The starting design is an antibody Fv modelled against a Rha family transcriptional regulator from Enterobacteriaceae, possibly just one domain of it. Every structure and binding effect here is a computed prediction and may be mistaken.

Target: MMLSTEIRMTSSEIAELTGKKHKNVIADCRTVFEALNLQSADFSADYIDAQKEFILDRDLTMTLVMGYSIPLRHRVARRLRELESLRGAMGMRVFEEVAA

Starting design: VH: EVQLVESGAEVKKPGSSVKVSCKASGGKFRLYRITWVRQAPGQGLEWVGGFLSAYNIENYAQKFQGRVTITADESTSTAYMELTSLTSEDTAVYYCARGTMESALILGPWGQGTLVTVSS VL: DIQLTQSPSSLSASVGDRVTITCQASQDIIGYLNWYQQKPGKAPNLLIYDASKLQTGVPSRFRGSGSGTDFTFTISSLQPEDIATYYCQQGYEVSTTFGQGTRLEIK

Structure prediction before any mutation:
Amino acid sequence: MMLSTEIRMTSSEIAELTGKKHKNVIADCRTVFEALNLQSADFSADYIDAQKEFILDRDLTMTLVMGYSIPLRHRVARRLRELESLRGAMGMRVFEEVAA
Amino acid sequence: EVQLVESGAEVKKPGSSVKVSCKASGGKFRLYRITWVRQAPGQGLEWVGGFLSAYNIENYAQKFQGRVTITADESTSTAYMELTSLTSEDTAVYYCARGTMESALILGPWGQGTLVTVSS
Amino acid sequence: DIQLTQSPSSLSASVGDRVTITCQASQDIIGYLNWYQQKPGKAPNLLIYDASKLQTGVPSRFRGSGSGTDFTFTISSLQPEDIATYYCQQGYEVSTTFGQGTRLEIK
Repeated sequence: MMLSTEIRMTSSEIAELTGKKHKNVIADCRTVFEALNLQSADFSADYIDAQKEFILDRDLTMTLVMGYSIPLRHRVARRLRELESLRGAMGMRVFEEVAA
Repeated sequence: EVQLVESGAEVKKPGSSVKVSCKASGGKFRLYRITWVRQAPGQGLEWVGGFLSAYNIENYAQKFQGRVTITADESTSTAYMELTSLTSEDTAVYYCARGTMESALILGPWGQGTLVTVSS
Repeated sequence: DIQLTQSPSSLSASVGDRVTITCQASQDIIGYLNWYQQKPGKAPNLLIYDASKLQTGVPSRFRGSGSGTDFTFTISSLQPEDIATYYCQQGYEVSTTFGQGTRLEIK
């Protein structure tokens, strides 16, 4: 089981996975944040050409894609599960870095 | 269209090390896992390991633990595989392959292969 | 690790024949099985992923099916350029593994 360092997905990665335009994924993220009474600024990071992207934890990623078609949410869910599995197979290095 | 180009063939002595490069052209690099697979003469395909630079995640086959290191340079879109303490059993063609965004374990484009020959 | 056993290990067939290769996994891998073609002196080339999905640009005579532990790869009408070794590969675990390969020759 993976410990400590959580996989986080970016809005630009989600756009690439789903084939949606990045601006549309950003708009979807804002809808989720508003519905959950979260501040968009807390999830913002720098992106290309002084534009921003969002960084989402597992729960927010899944909340976002629940509104997408079954094939698209499955694609994002599969990616997230695989990233977590890859991280867990690495396990010892992640533990050592966090402990230091 | 993504193309993977590997470094040239190498002849090595037992006990030495080899470092093979794999340069990706076109498309994004950091979000795609690079996997290394080798094939000894007349034999099948054997997974060596993989690296996903966006998350700094390394995975190695148990057989190669302690002898292999896979790294990447995002600025040049180049992955590297270094194998140490070489023996004649390491003589093989070493391929790099790229995962998909959908799955890191579906091996899409492949490099042309790098022959590593280990002999005295 | 998940072991993949291909059958047969080799076969010869005539142009136009239907060719079938099977791959059996040592445990349930749902549908996360991929098929590759490798021609002599060349890198492997992905044909089918996730058991049945055809990679872009791959001729429709190639077909995959199966789930769980039993998977089948079929060439509906063998062509001369299909001379190759075919490998299955499980993409279920991080420690991915390949079948031993099936060498296909034309009579």

Numbering runs sequentially along each chain. VH makes most of the contacts. Its CDR-H1 meets target E13 and E16, CDR-H2 covers a greasy patch including target L83, L86 and M90, and CDR-H3 lies against the helical stretch from target R75 to E82. VL adds contacts from target R78 to A89. This design is the first running best.

## Design 1

Say what VH S103→W does to the predicted interaction with the target.

It loosens it greatly. The CDR-H3 serine only grazes target R78 and E82, and with tryptophan the antibody finds no reliable pose. There may be no room for so large a ring.

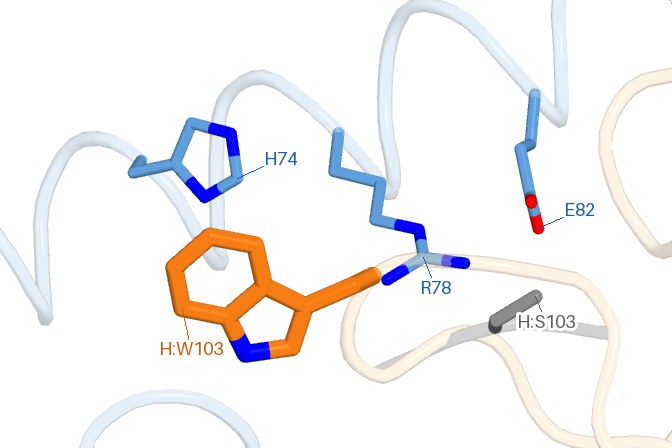
VH S103→W overlaid on the earlier pose near target H74, R78 and E82, with the old side chain gray, the new one orange and target residues blue. These views use one predicted model apiece and draw its polar contacts as dashes; the text follows the consensus of the predictions, so the two can differ.

## Design 2

The VH T100→V variant and the running best are predicted to bind about equally: true or false?

False; the variant is predicted to bind far worse. The threonine hardly reaches target R79, yet valine leaves the placement uncertain. The two are similar in shape, so polarity may matter here, perhaps for the conformation of CDR-H3.

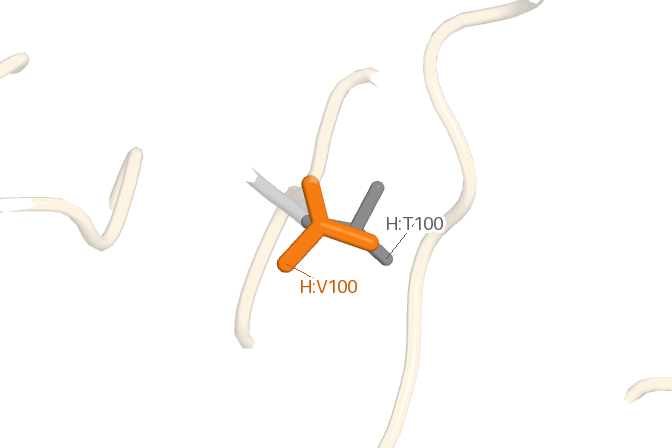
VH T100→V, with no target residue close enough to draw.

## Design 3

Is the antibody expected to bind better with VH M101→W?

No, about the same. Methionine rests against target E16, L17 and R79. Tryptophan leans on target R75 instead, while VH E102 loses its own contact there. The ring seems to trade contacts without a net gain.

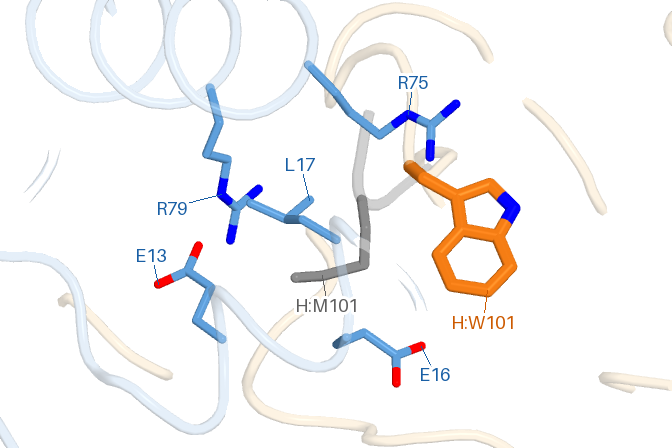
VH M101→W beside target E13, E16, L17, R75 and R79.

## Design 4

What does VH I106→R do to the modelled interaction?

It loosens it. This CDR-H3 isoleucine brushes target R78, whereas arginine makes no lasting contact. The antibody shifts, breaking the salt bridge from VL D50 to target R78 and the packing of VH I57 and E102 on target M90 and R75. A positive charge so near a target arginine may be unwelcome.

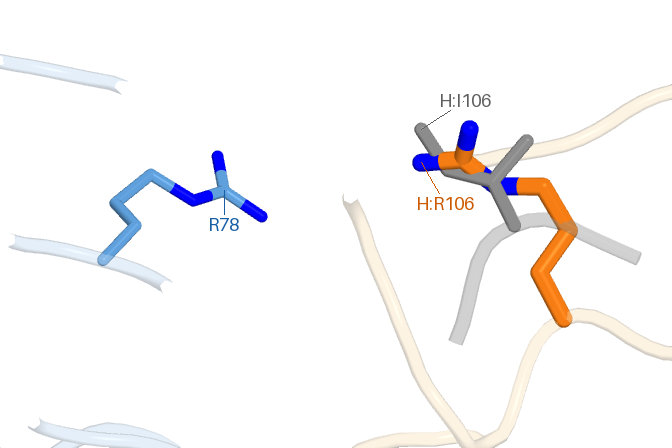
VH I106→R beside target R78.

## Design 5

True or false: VH N59→D leaves predicted binding about equal to that of the running best.

False; predicted binding is much weaker. The CDR-H2 asparagine hydrogen-bonds to the backbone of target L86, and the aspartate variant has no dependable pose. Aspartate cannot donate a hydrogen bond to a backbone carbonyl and brings charge to a greasy patch, either of which could contribute.

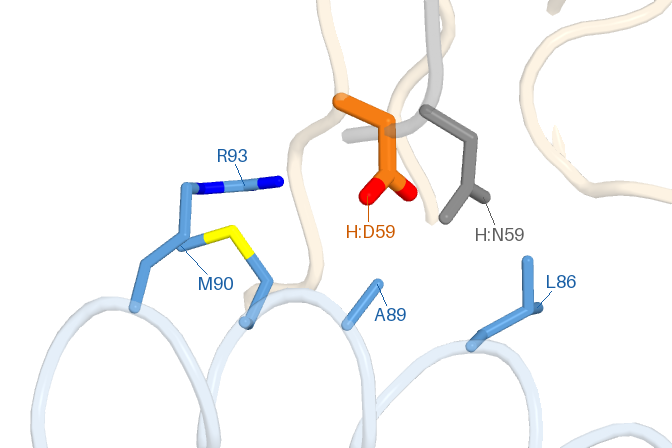
VH N59→D beside target L86, A89, M90 and R93.

## Design 6

Does VH T100→D improve predicted binding?

No, it stays about the same. Threonine's faint touch on target R79 gives way to no steady contact. Since aspartate is tolerated and valine is not, the position appears to need polarity more than a side-chain contact with the target.

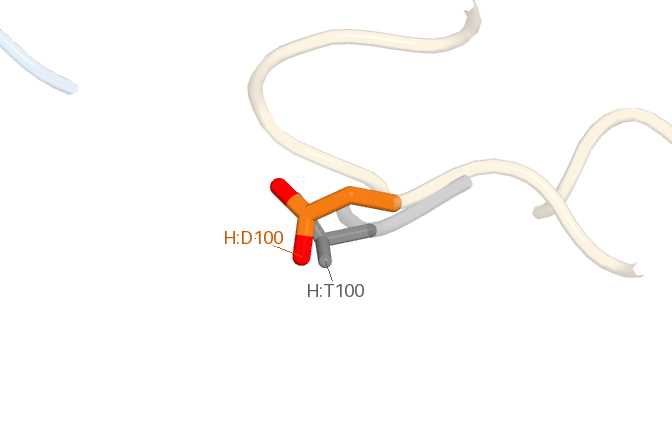
VH T100→D, with no target residue near enough to show.

## Design 7

Say how VH I57→K affects the computed interaction.

It loosens it severely. Isoleucine nestles against target L86, R87 and M90, while lysine yields no convincing pose. Burying a positive charge between greasy side chains, next to an arginine, is probably costly.

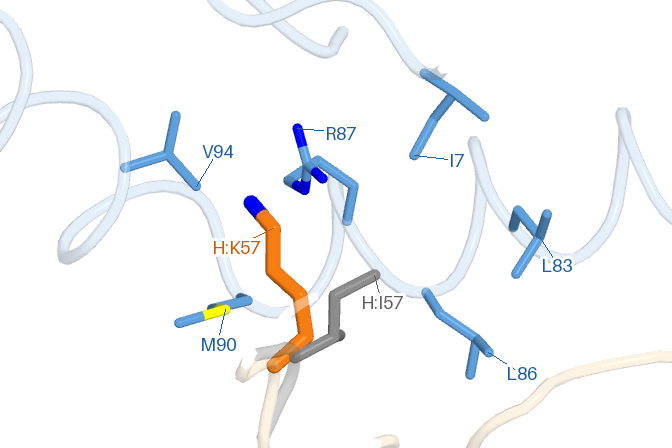
VH I57→K overlaid on the earlier pose near target I7, L83, L86, R87, M90 and V94.

## Design 8

The VL Y32→W variant is expected to bind about as well as the running best: true or false?

True; the predictions are about level. The CDR-L1 tyrosine hydrogen-bonds to target R81, whereas tryptophan merely skims target R78. That hydrogen bond apparently contributes little.

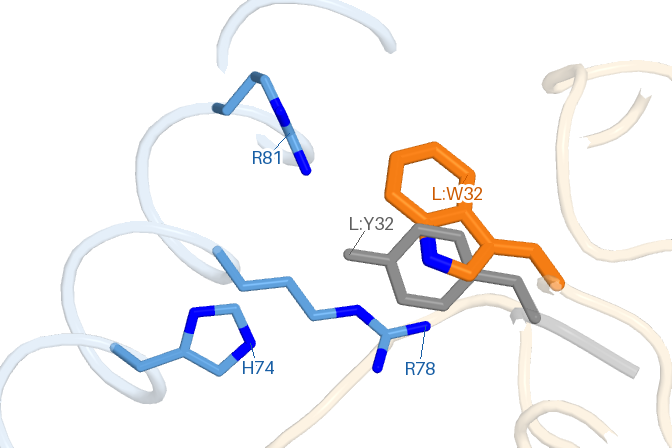
VL Y32→W beside target H74, R78 and R81.

## Design 9

Is the antibody predicted to bind better with VH L31→Y?

Yes, better. Leucine packs against target E13 and hydrogen-bonds through its own backbone to target R79. Tyrosine keeps both contacts, adding packing on target E16 and a hydrogen bond to target T10. A longer side chain with a polar tip seems to suit this polar surface. Elsewhere, VH E102 meets target L17 and VL D50 loses its salt bridge. The variant becomes the running best.

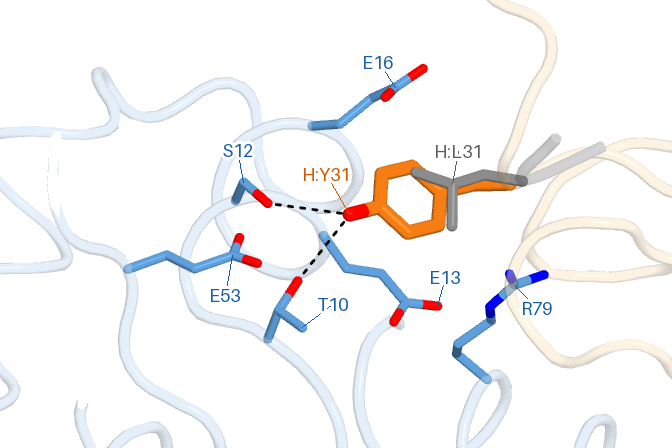
VH L31→Y beside target T10, S12, E13, E16, E53 and R79.

## Design 10

What happens to the modelled interaction with VH N59→F?

It becomes far looser. Phenylalanine cannot repeat asparagine's hydrogen bond to the target L86 backbone, and no trustworthy pose emerges. With both a charged and a bulky nonpolar replacement faring badly, the site seems to favor a small, neutral, polar side chain.

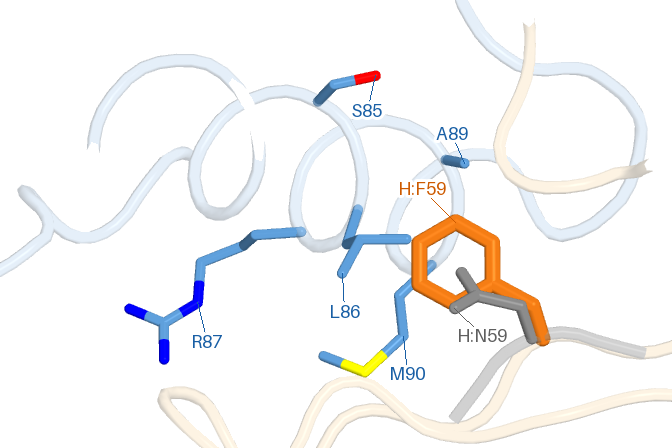
VH N59→F overlaid on the earlier pose near target S85, L86, R87, A89 and M90.

## Design 11

True or false: the VH A104→L variant and the running best have about equal predicted binding.

False; the variant is predicted to bind better. Alanine touches target E82 and L86. Leucine keeps the bond from its own backbone to E82 but packs on target R79, plausibly along the arginine's hydrocarbon stem. Neighbors adjust too: the VH T100 backbone bonds to R79, while VH M101 lets go of target E16. The replacement joins VH L31→Y in the running best.

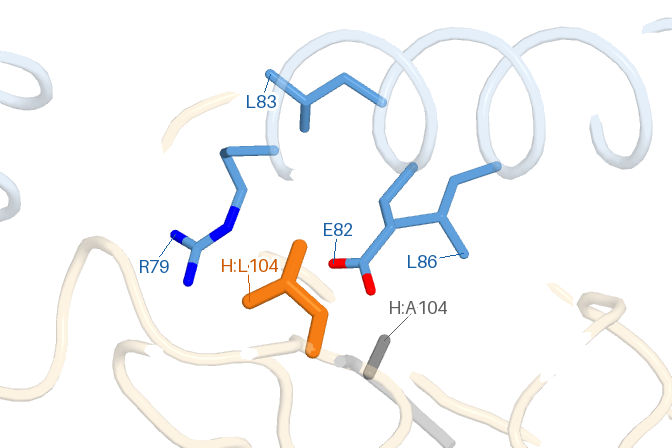
VH A104→L beside target R79, E82, L83 and L86.

## Design 12

Does computed binding improve with VH R33→H?

No, it is far worse. The CDR-H1 arginine lies against target L86, where the shorter histidine makes no stable contact. VH Y32 also loses target E16, and VH N59 loses its hydrogen bond to the L86 backbone. A new salt bridge from VH R30 to target E53 does not compensate. Arginine may help organize its neighbors.

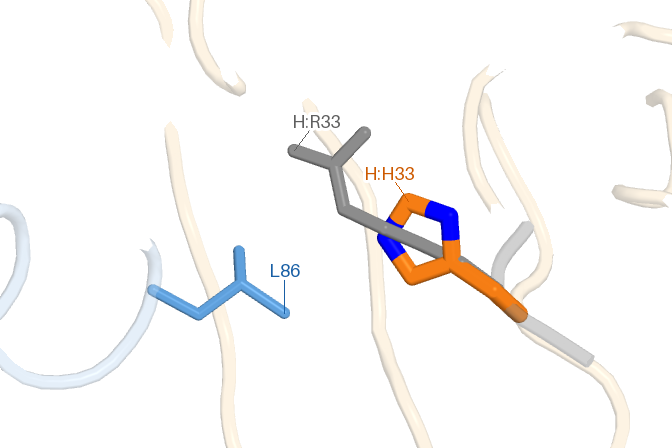
VH R33→H beside target L86.

## Design 13

Say what VH Y32→H does to the predicted interaction.

Nothing notable; it holds. Tyrosine both packs on and hydrogen-bonds to target E16, which histidine scarcely reaches. VH M101 regains contact with E16, possibly offsetting the loss. The running best keeps tyrosine.

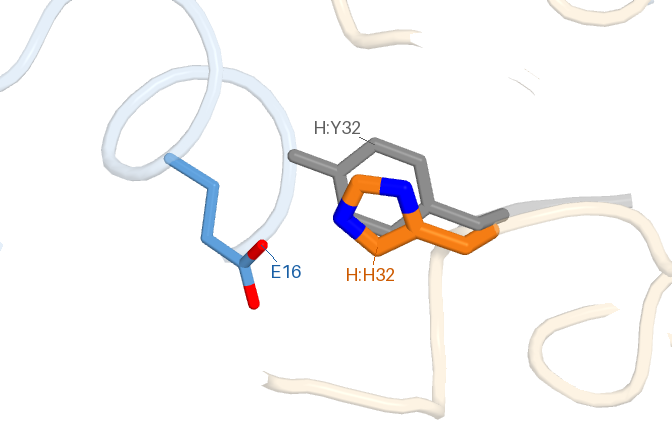
VH Y32→H beside target E16.

## Design 14

The VL D50→S variant and the running best are modelled as binding about equally: true or false?

True, about equally in the model. In the running best, this CDR-L2 aspartate again forms its salt bridge with target R78. Serine offers a hydrogen bond instead, and VH E102 moves its salt bridge from target R75 to R78. Either acid seems able to partner that arginine.

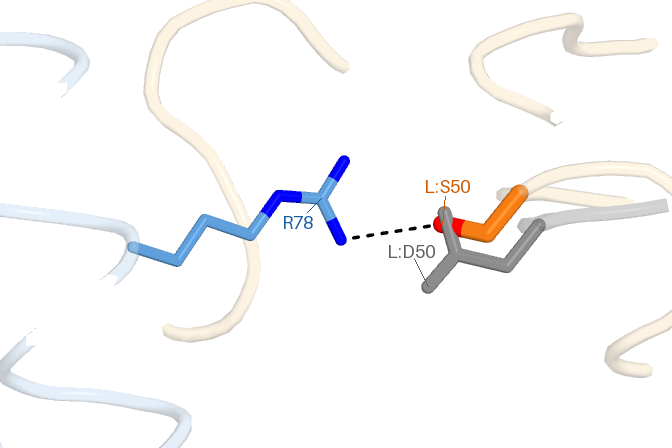
VL D50→S beside target R78.

## Design 15

Is the antibody expected to bind better with VH Y55→R?

No, about the same. The CDR-H2 tyrosine packs on target M9, T10, E13, L83 and R87, hydrogen-bonding to E13 and the T10 backbone. Arginine retains L83, bonds to the target R8 backbone and forms a salt bridge with E13, which may repay the lost packing. VH R33 and N59 lose their contacts with target L86 here, so those contacts alone do not explain the earlier setbacks at these positions.

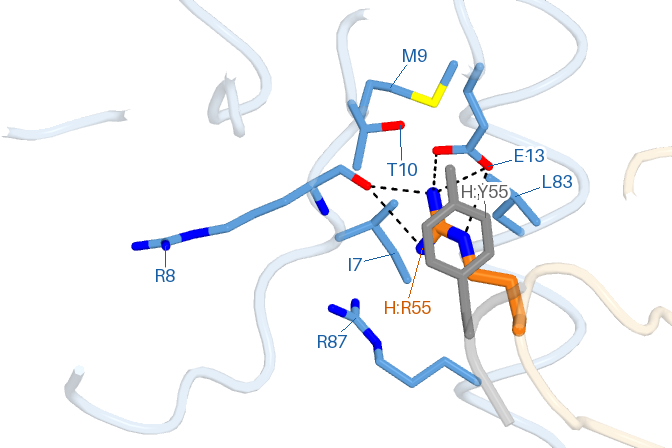
VH Y55→R beside target I7, R8, M9, T10, E13, L83 and R87.

## Design 16

What does VH M101→K do to the computed interaction?

It tightens it. Methionine now packs on target L17 and R75, with its backbone bonded to target R79. Lysine packs on target E16 and R75 and hydrogen-bonds to the E16 backbone. Its flexible chain and donor tip may offer a fit that methionine and tryptophan cannot. VH L104 also reaches target L86, although VH K28 loses its salt bridge with E16. The replacement is carried into the running best.

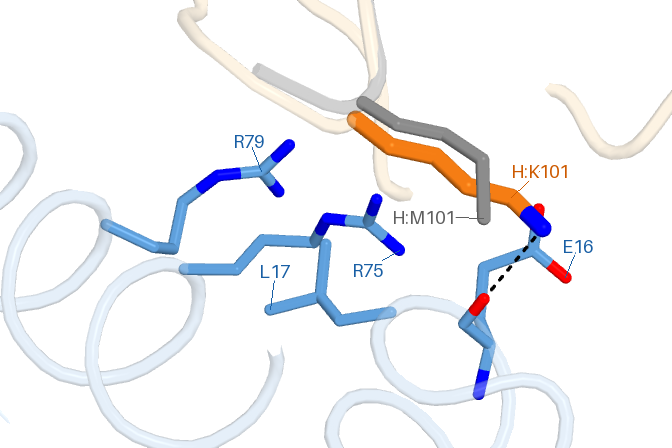
VH M101→K beside target E16, L17, R75 and R79.

## Design 17

True or false: on this running best, VL Y32→W leaves predicted binding about equal.

True; the prediction again changes little. Tyrosine packs on target R78 and hydrogen-bonds to target R81, while tryptophan only brushes them. The position seems to tolerate either ring, and tyrosine stays.

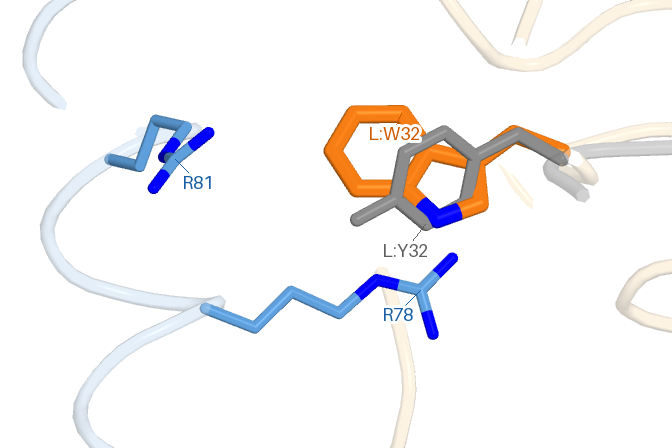
VL Y32→W beside target R78 and R81.

## The overall best

Design 16, with VH L31→Y + A104→L + M101→K, is the overall best. It has a confidently modelled interface and is predicted to bind far better than the starting design.

Its sequence: VH: EVQLVESGAEVKKPGSSVKVSCKASGGKFRYYRITWVRQAPGQGLEWVGGFLSAYNIENYAQKFQGRVTITADESTSTAYMELTSLTSEDTAVYYCARGTKESLLILGPWGQGTLVTVSS VL: DIQLTQSPSSLSASVGDRVTITCQASQDIIGYLNWYQQKPGKAPNLLIYDASKLQTGVPSRFRGSGSGTDFTFTISSLQPEDIATYYCQQGYEVSTTFGQGTRLEIK

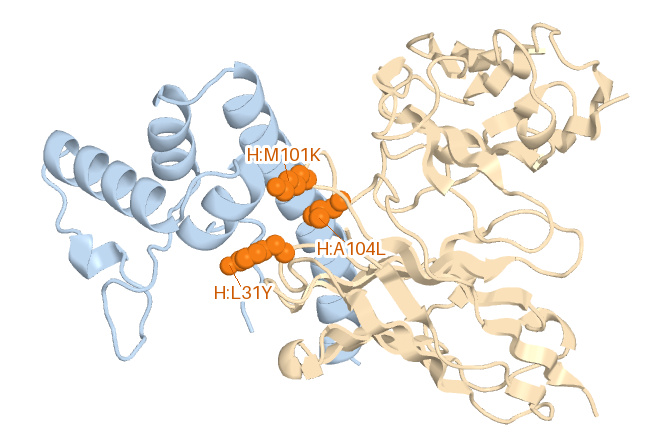
The whole final complex, with the target pale blue, the antibody pale orange and side chains that differ from the start as orange spheres.

## What the target wants

Around target T10, E13 and E16, the predictions favor long side chains that both pack and hydrogen-bond, namely tyrosine at VH 31 and lysine at VH 101. Around target R79, L86 and M90, they favor aliphatic packing from leucine at VH 104 and isoleucine at VH 57, supported by VH R33 and the neutral amide of VH N59. VH 100 appears to need a polar residue, and VH 103 does much better with serine than with a bulky ring.

There is more freedom at VH 32, VH 55, VL 32 and VL 50, where the replacements tried leave predicted binding about level. The predictions argue against positive charge at VH 57 or 106, aspartate or phenylalanine at VH 59, histidine at VH 33, valine at VH 100 and tryptophan at VH 103.